How does a small protein hold on to a surface that is partly oily and partly charged? On our target, 2,3,4,5-tetrahydropyridine-2,6-dicarboxylate N-acetyltransferase, strands rich in aliphatic side chains lay beside a helix that mixed aromatic rings with glutamates. Nobody made or assayed these binders, so every structure and outcome here is a prediction.

The target: MTIRSVHNISPQLGERVYIDSAATVIGDVTLGDDVSVWPGAVIRGDLLPIKVGHRSNVQDNSVLHTTHKSKFNPDGWPLTIGDDVVIGHRAVLHGCVVGDRVLIGIGAIVNDGAVVEDEVIVGAGCLVPPGKVLESGFVYVGNPCKVLRPITEVEREFFSYSAGNYVRLKDRYLAGGE

The starting helical minibinder: SKLDELLDKLQKVPEKDQQAVIDQILKVLMESDSEEDKEKNRESLIKKGSKTINDFLSILMPFFH

In silico complex, binder last:
Amino acid sequence: MTIRSVHNISPQLGERVYIDSAATVIGDVTLGDDVSVWPGAVIRGDLLPIKVGHRSNVQDNSVLHTTHKSKFNPDGWPLTIGDDVVIGHRAVLHGCVVGDRVLIGIGAIVNDGAVVEDEVIVGAGCLVPPGKVLESGFVYVGNPCKVLRPITEVEREFFSYSAGNYVRLKDRYLAGGE
Amino acid sequence: SKLDELLDKLQKVPEKDQQAVIDQILKVLMESDSEEDKEKNRESLIKKGSKTINDFLSILMPFFH
Repeated sequence: MTIRSVHNISPQLGERVYIDSAATVIGDVTLGDDVSVWPGAVIRGDLLPIKVGHRSNVQDNSVLHTTHKSKFNPDGWPLTIGDDVVIGHRAVLHGCVVGDRVLIGIGAIVNDGAVVEDEVIVGAGCLVPPGKVLESGFVYVGNPCKVLRPITEVEREFFSYSAGNYVRLKDRYLAGGE
Repeated sequence: SKLDELLDKLQKVPEKDQQAVIDQILKVLMESDSEEDKEKNRESLIKKGSKTINDFLSILMPFFH
């Protein structure tokens, strides 16, 4: 129920992956080592592949999905998410590419064809329009998103720290569950 | 606590100075390794986090869980 196959394709899980019993992970999904998926999150790889890199987390009620191939979109929009990515509560990532060391704010929406490069902060409630490229090293806010400012050196250090907090948290869930 | 002081300061400084205070807050959070310290930090953030809400919450949301 929590982890399901579709068309004989099952999710591929790395080492020490945590998937909450209230989460749903379906089909062609690859989760790297130390990935965590939290209550109510949906990762549905029933159209095109979804990949989530190491130590990344998909927080409560977030939705990860893709767009099939069509005459309007011949290659389709698979979903690729890099390492050390924090995907905040109730975010929607749909058919996009996210690099490494990224913070996706609570309630943010990242649309088909968007590219979020490494070391980007996407503000809470931010809307990233289809096809938009968020360049490395900046903070983006608003709907539609606009560049706010460069990240600071302290913020650059914080990406790995924040992702690491979720790795430690999910290890406690794996060890005791309660 | 130092975090409480920094959160209070964040609400009072001019916009141009807010990022420097935010960086100090981030450093305090990254230095807090014990579960006791993290719990105290979470209480302070819940009680005092406010005015630069989008930027602040986007960076600090892992500590609101």

The binder had 65 residues, and every target residue named here carries a number above 65.

## Round 1

We began with phenylalanine in place of Leu26, glutamine in place of Glu35, and tryptophan in place of both Met61 and His65. On the target, Leu26 had touched Val154, Glu155 and Phe158; Glu35 had paired with Arg172, Met61 lay against Leu103, and His65 hydrogen-bonded to His89 and Tyr166.

The set was computed to be unfavorable, with no reliable placement. Added bulk or the removed charge may have contributed.

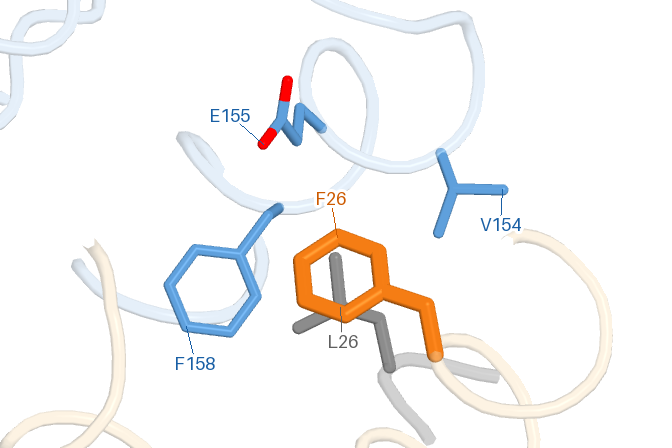
Phenylalanine (orange) in place of Leu26 (gray), beside target Val154, Glu155 and Phe158 (blue). These views use one predicted model apiece and draw its polar contacts as dashes; a bond that most other predictions lack is treated as absent in the text.

## Round 2

Next came histidine in place of Gln19, which had hydrogen-bonded to target Arg149 and Glu155, and valine in place of Phe63, which had rested against Phe158 and Tyr161.

This pair was computed to be unfavorable. Its docking was uncertain, though valine plausibly covered less of those rings.

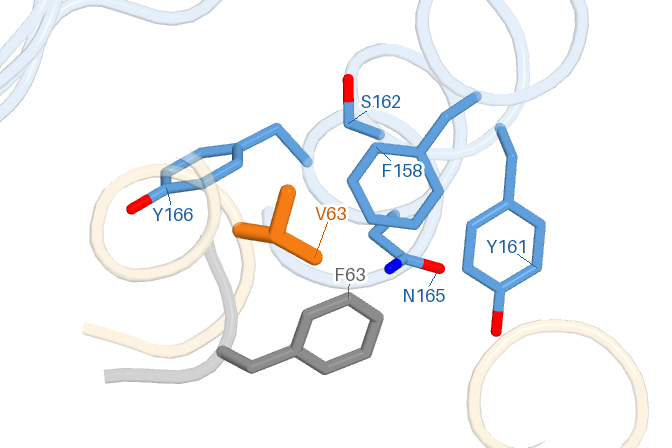
Valine in place of Phe63, overlaid on the earlier pose near target Phe158 and Tyr161.

## Round 3

Glutamate went in place of Leu26, and phenylalanine in place of Leu29, whose backbone had hydrogen-bonded to target Tyr161.

The result was computed to be strongly unfavorable, without a dependable structure. A carboxylate probably suited Leu26's neighbors, oily Phe158 and acidic Glu155, poorly.

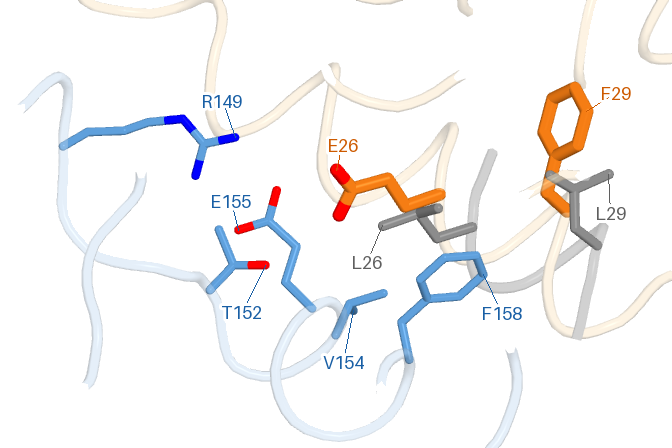
Glutamate and phenylalanine in place of Leu26 and Leu29, near target Val154, Glu155 and Phe158.

## Round 4

This round put tyrosine in place of both Asp23 and Lys38, tryptophan in place of Asp55, and lysine in place of Ser58. Asp23 and Ser58 had hydrogen-bonded to target Thr152 and Ala124 respectively, Lys38 sat near Arg168, and Asp55 grazed Leu148.

Together they were computed to be strongly unfavorable. No clear pose emerged, so crowding was only a guess.

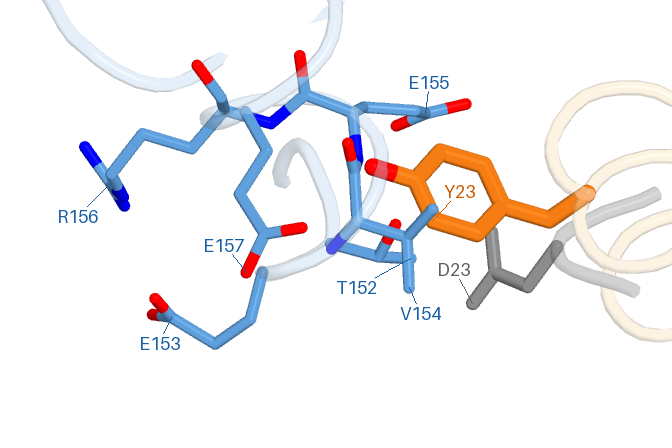
Tyrosine in place of Asp23, overlaid on the earlier pose near target Thr152 and Val154.

## Round 5

Phenylalanine returned in place of Leu26, with glutamate in place of Ser32, glutamine in place of Ser58, and serine in place of Ile59. Ser32 had skimmed target Tyr161, while Ile59 met Ile121, Glu155 and Phe158.

Computed to be strongly unfavorable, the variant could not be positioned confidently. Serine may have given up useful nonpolar surface.

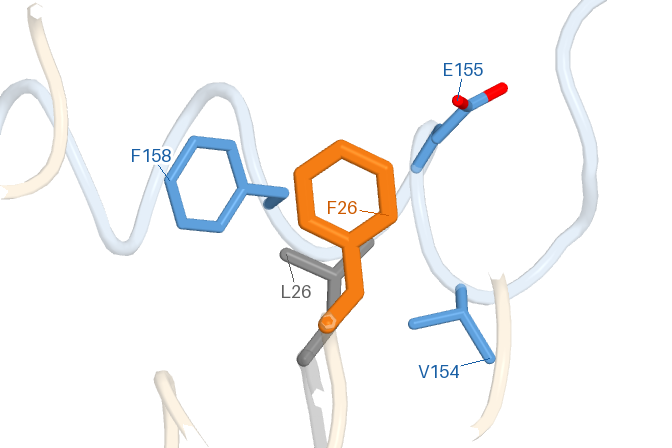
Phenylalanine in place of Leu26, beside target Val154, Glu155 and Phe158.

## Round 6

Valine went in place of both Met30 and Phe63, which had each contacted target Phe158 and Tyr161.

The swaps were computed to be unfavorable and left the geometry unresolved. Perhaps valine was too short to reach the rings.

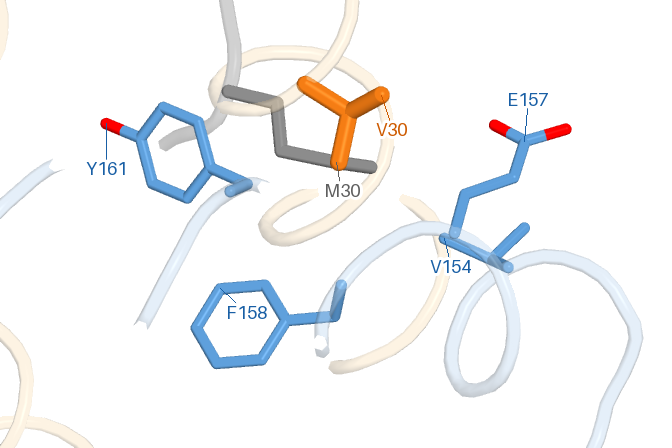
Valine in place of Met30, near target Glu157, Phe158 and Tyr161.

## Round 7

Here we had methionine in place of Gln19, asparagine in place of Asp33, phenylalanine in place of Asn41, and alanine in place of Ile53. Only Gln19 had held steady target contacts, with Arg149, Thr152 and Glu155.

The combination was computed to be strongly favorable and replaced the starting design as the current lead. Met19 lay against Arg149, and Asn33, in a loop, hydrogen-bonded to Tyr161; Phe41 and Ala53 made no lasting target contact. The binder also shifted, pairing Lys27 with target Glu157 and setting Phe63 against the strands, while Glu35 left Arg172. That reseating may explain the gain, but no single swap could be credited.

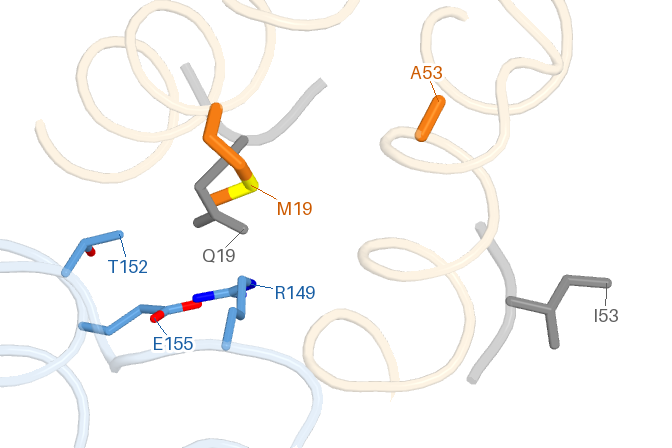
Methionine and alanine in place of Gln19 and Ile53, with target Arg149, Thr152 and Glu155.

## Round 8

The new lead received isoleucine in place of Met30, glutamate in place of Asp55, proline in place of Leu60, and leucine in place of Phe63. Asp55 had touched target Leu148 and the others Phe158, with Phe63 also reaching Val86 and Leu103 through Gly105.

This was computed to be strongly unfavorable. Pro60 now met the strands, but Leu63 kept only Phe158 and Ile30 lost Glu157. Proline, lacking a backbone NH, probably also strained the fourth helix.

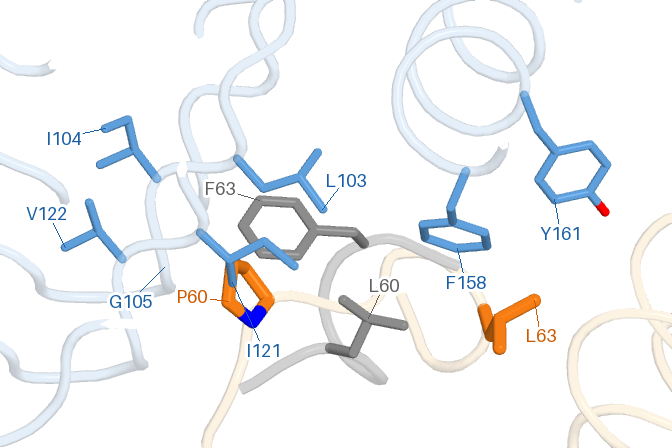
Proline and leucine in place of Leu60 and Phe63, with the old binder overlaid on the new pose, near target Leu103, Ile121 and Phe158.

## Round 9

Histidine went in place of Met19, methionine in place of Leu29, and phenylalanine in place of both Ser58 and Ile59. Met19 had touched target Arg149, Leu29 and Ser58 made only glancing contacts, and Ile59 sat on Gly123, Val139 and Val141.

These swaps were computed to be strongly unfavorable. Phe58 met Ala124, and Phe59 traded Val139 for Leu148, suggesting that the rings fitted the strands awkwardly.

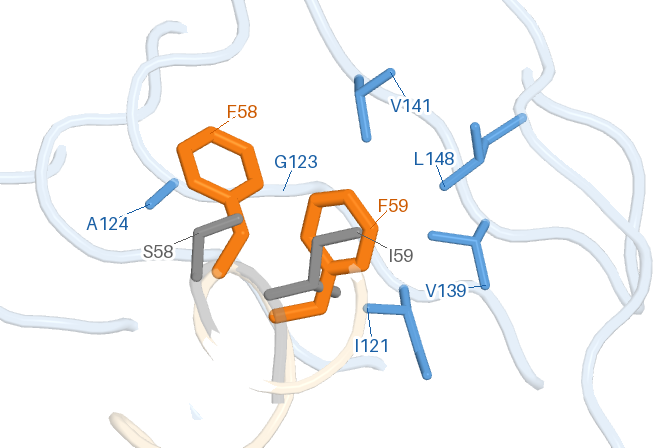
Phenylalanine in place of Ser58 and Ile59, near target Ala124, Val139 and Val141.

## Round 10

Then came glutamate in place of Asp23, isoleucine in place of Leu26, phenylalanine in place of Leu60, and leucine in place of Phe63. Asp23 had hydrogen-bonded to target Thr152; the others shared Phe158.

Conservative as it looked, the set was computed to be strongly unfavorable. Glu23 kept the bond, but Ile26 and Phe60 lost Phe158, and Leu63 again lost the strands. Shape apparently mattered as well as oiliness.

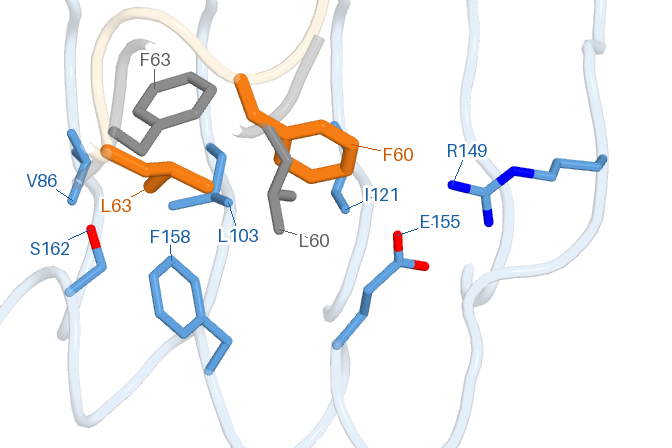
Phenylalanine and leucine in place of Leu60 and Phe63, near target Leu103, Ile121 and Phe158.

## Round 11

Tryptophan went in place of Leu26, on the target helix, and valine in place of Lys38, which had hydrogen-bonded to Tyr161.

The pair was computed to be strongly unfavorable. Trp26 kept leucine's partners, but Val38 had none, and Met19, Asp55 and Leu60 lost contacts. The large indole may have nudged the binder out of position.

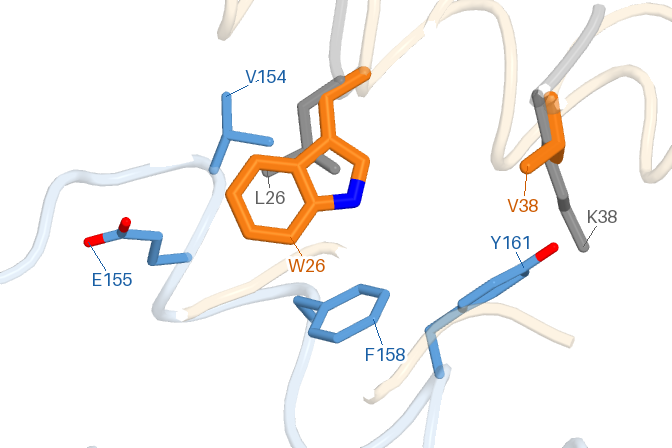
Tryptophan and valine in place of Leu26 and Lys38, with target Val154, Phe158 and Tyr161.

## Round 12

This round put tyrosine in place of Asp23, the partner of target Thr152, and proline in place of Phe64, which had leaned on Phe158 and Tyr161.

It was computed to be strongly unfavorable. Tyr23 hydrogen-bonded to Arg149 and Glu155 and Pro64 reached Tyr166, but the binder moved and Lys27 lost its salt bridge. Proline may have distorted the helix end.

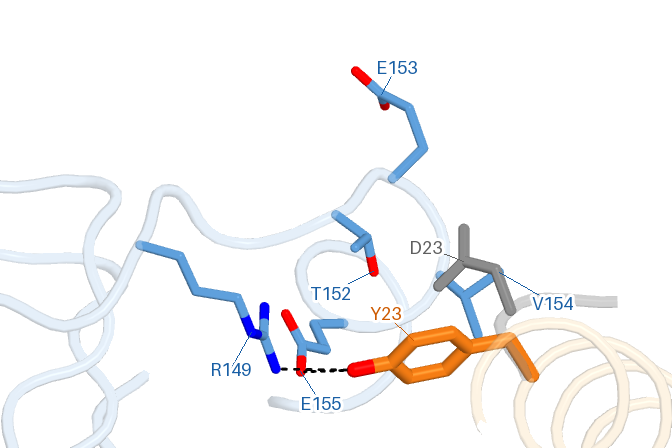
Tyrosine in place of Asp23, near target Arg149, Thr152 and Glu155.

## Round 13

Next were glutamate in place of Met19, tyrosine in place of Met30, methionine in place of Asn33, and aspartate in place of Ile59. Met19 had met target Arg149, Met30 and Asn33 shared Tyr161, and Ile59 covered Val139 and Val141.

The variant was computed to be strongly unfavorable and lacked a trustworthy pose. Burying aspartate against valines was one likely cost.

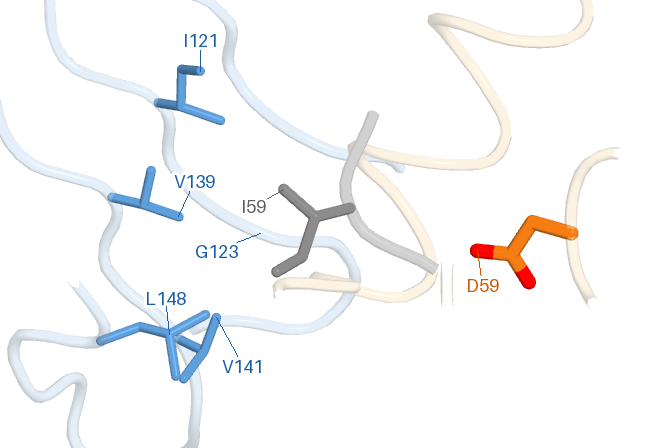
Aspartate in place of Ile59, overlaid on the earlier pose near target Val139 and Val141.

## Round 14

Methionine went in place of Leu26, which had touched target Val154, Glu155 and Phe158, and isoleucine in place of Leu29, which had brushed Tyr161.

Computed to be favorable, this pair entered the current lead. Both positions kept their partners, while Met19 gained Thr152, Leu60 gained Ile121, and some contacts lapsed, including the bond from Lys38 to Tyr161. Flexible methionine may have let the helices settle, though neither swap was tried alone.

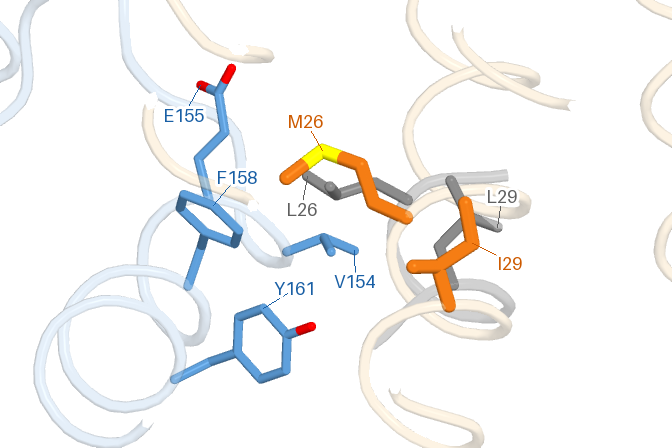
Methionine and isoleucine in place of Leu26 and Leu29, near target Val154, Phe158 and Tyr161.

## Round 15

Isoleucine went in place of both Asp23 and Pro62, tyrosine in place of Lys27, and leucine in place of Lys38. Asp23 had bonded to target Thr152, Pro62 touched Ile106, and both lysines now scarcely reached the target.

The set was computed to be strongly unfavorable. Ile62 spread onto Val86 and Leu103, but position 23 lost its hydrogen bond and Met19 its contacts, which perhaps outweighed that gain.

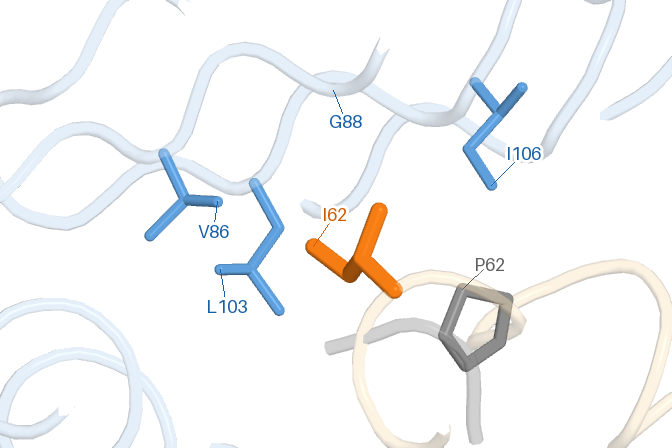
Isoleucine in place of Pro62, near target Val86, Leu103 and Ile106.

## Round 16

In the third helix, aspartate went in place of Glu36, which had no steady target partner, and isoleucine in place of Lys38, which had grazed Tyr161 and Asn165.

The change was computed to be roughly neutral, and the current lead stayed. Neither new residue engaged the target, probably explaining the indifference.

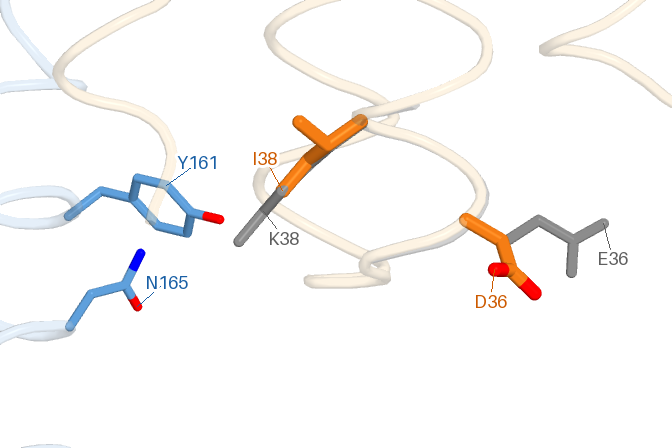
Aspartate and isoleucine in place of Glu36 and Lys38, with target Tyr161 and Asn165.

## What the predictions favored

The best design carried the swaps of rounds 7 and 14 and was computed to be far more favorable than the start, with a confidently modelled interface.

Its sequence: SKLDELLDKLQKVPEKDQMAVIDQIMKVIMESNSEEDKEKFRESLIKKGSKTANDFLSILMPFFH

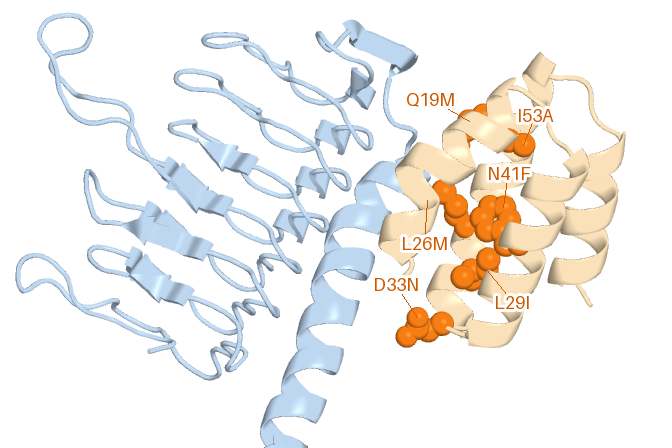
The final complex, with the target pale blue, the binder pale orange and the changed side chains as orange spheres.

Because swaps always came in groups, each positional preference remained an inference. The predictions favored a nonpolar cluster around target Phe158, built from the binder's flexible Met26 and Met30, aliphatic Leu60, and aromatic Phe63 and Phe64. Phe63 also bridged to the strands, compact Ile59 covered Val139 and Val141, and Pro62 met Ile106. At the rim, Met19 lay along Arg149, while short, polar Asp23 and Asn33 hydrogen-bonded to Thr152 and Tyr161.

The predictions went against designs with acids or large rings at 26 or 59, smaller side chains at 63, branched replacements for Met30, or new prolines in the fourth helix. They favored side chains that fitted the existing cluster over ones that merely found new contacts.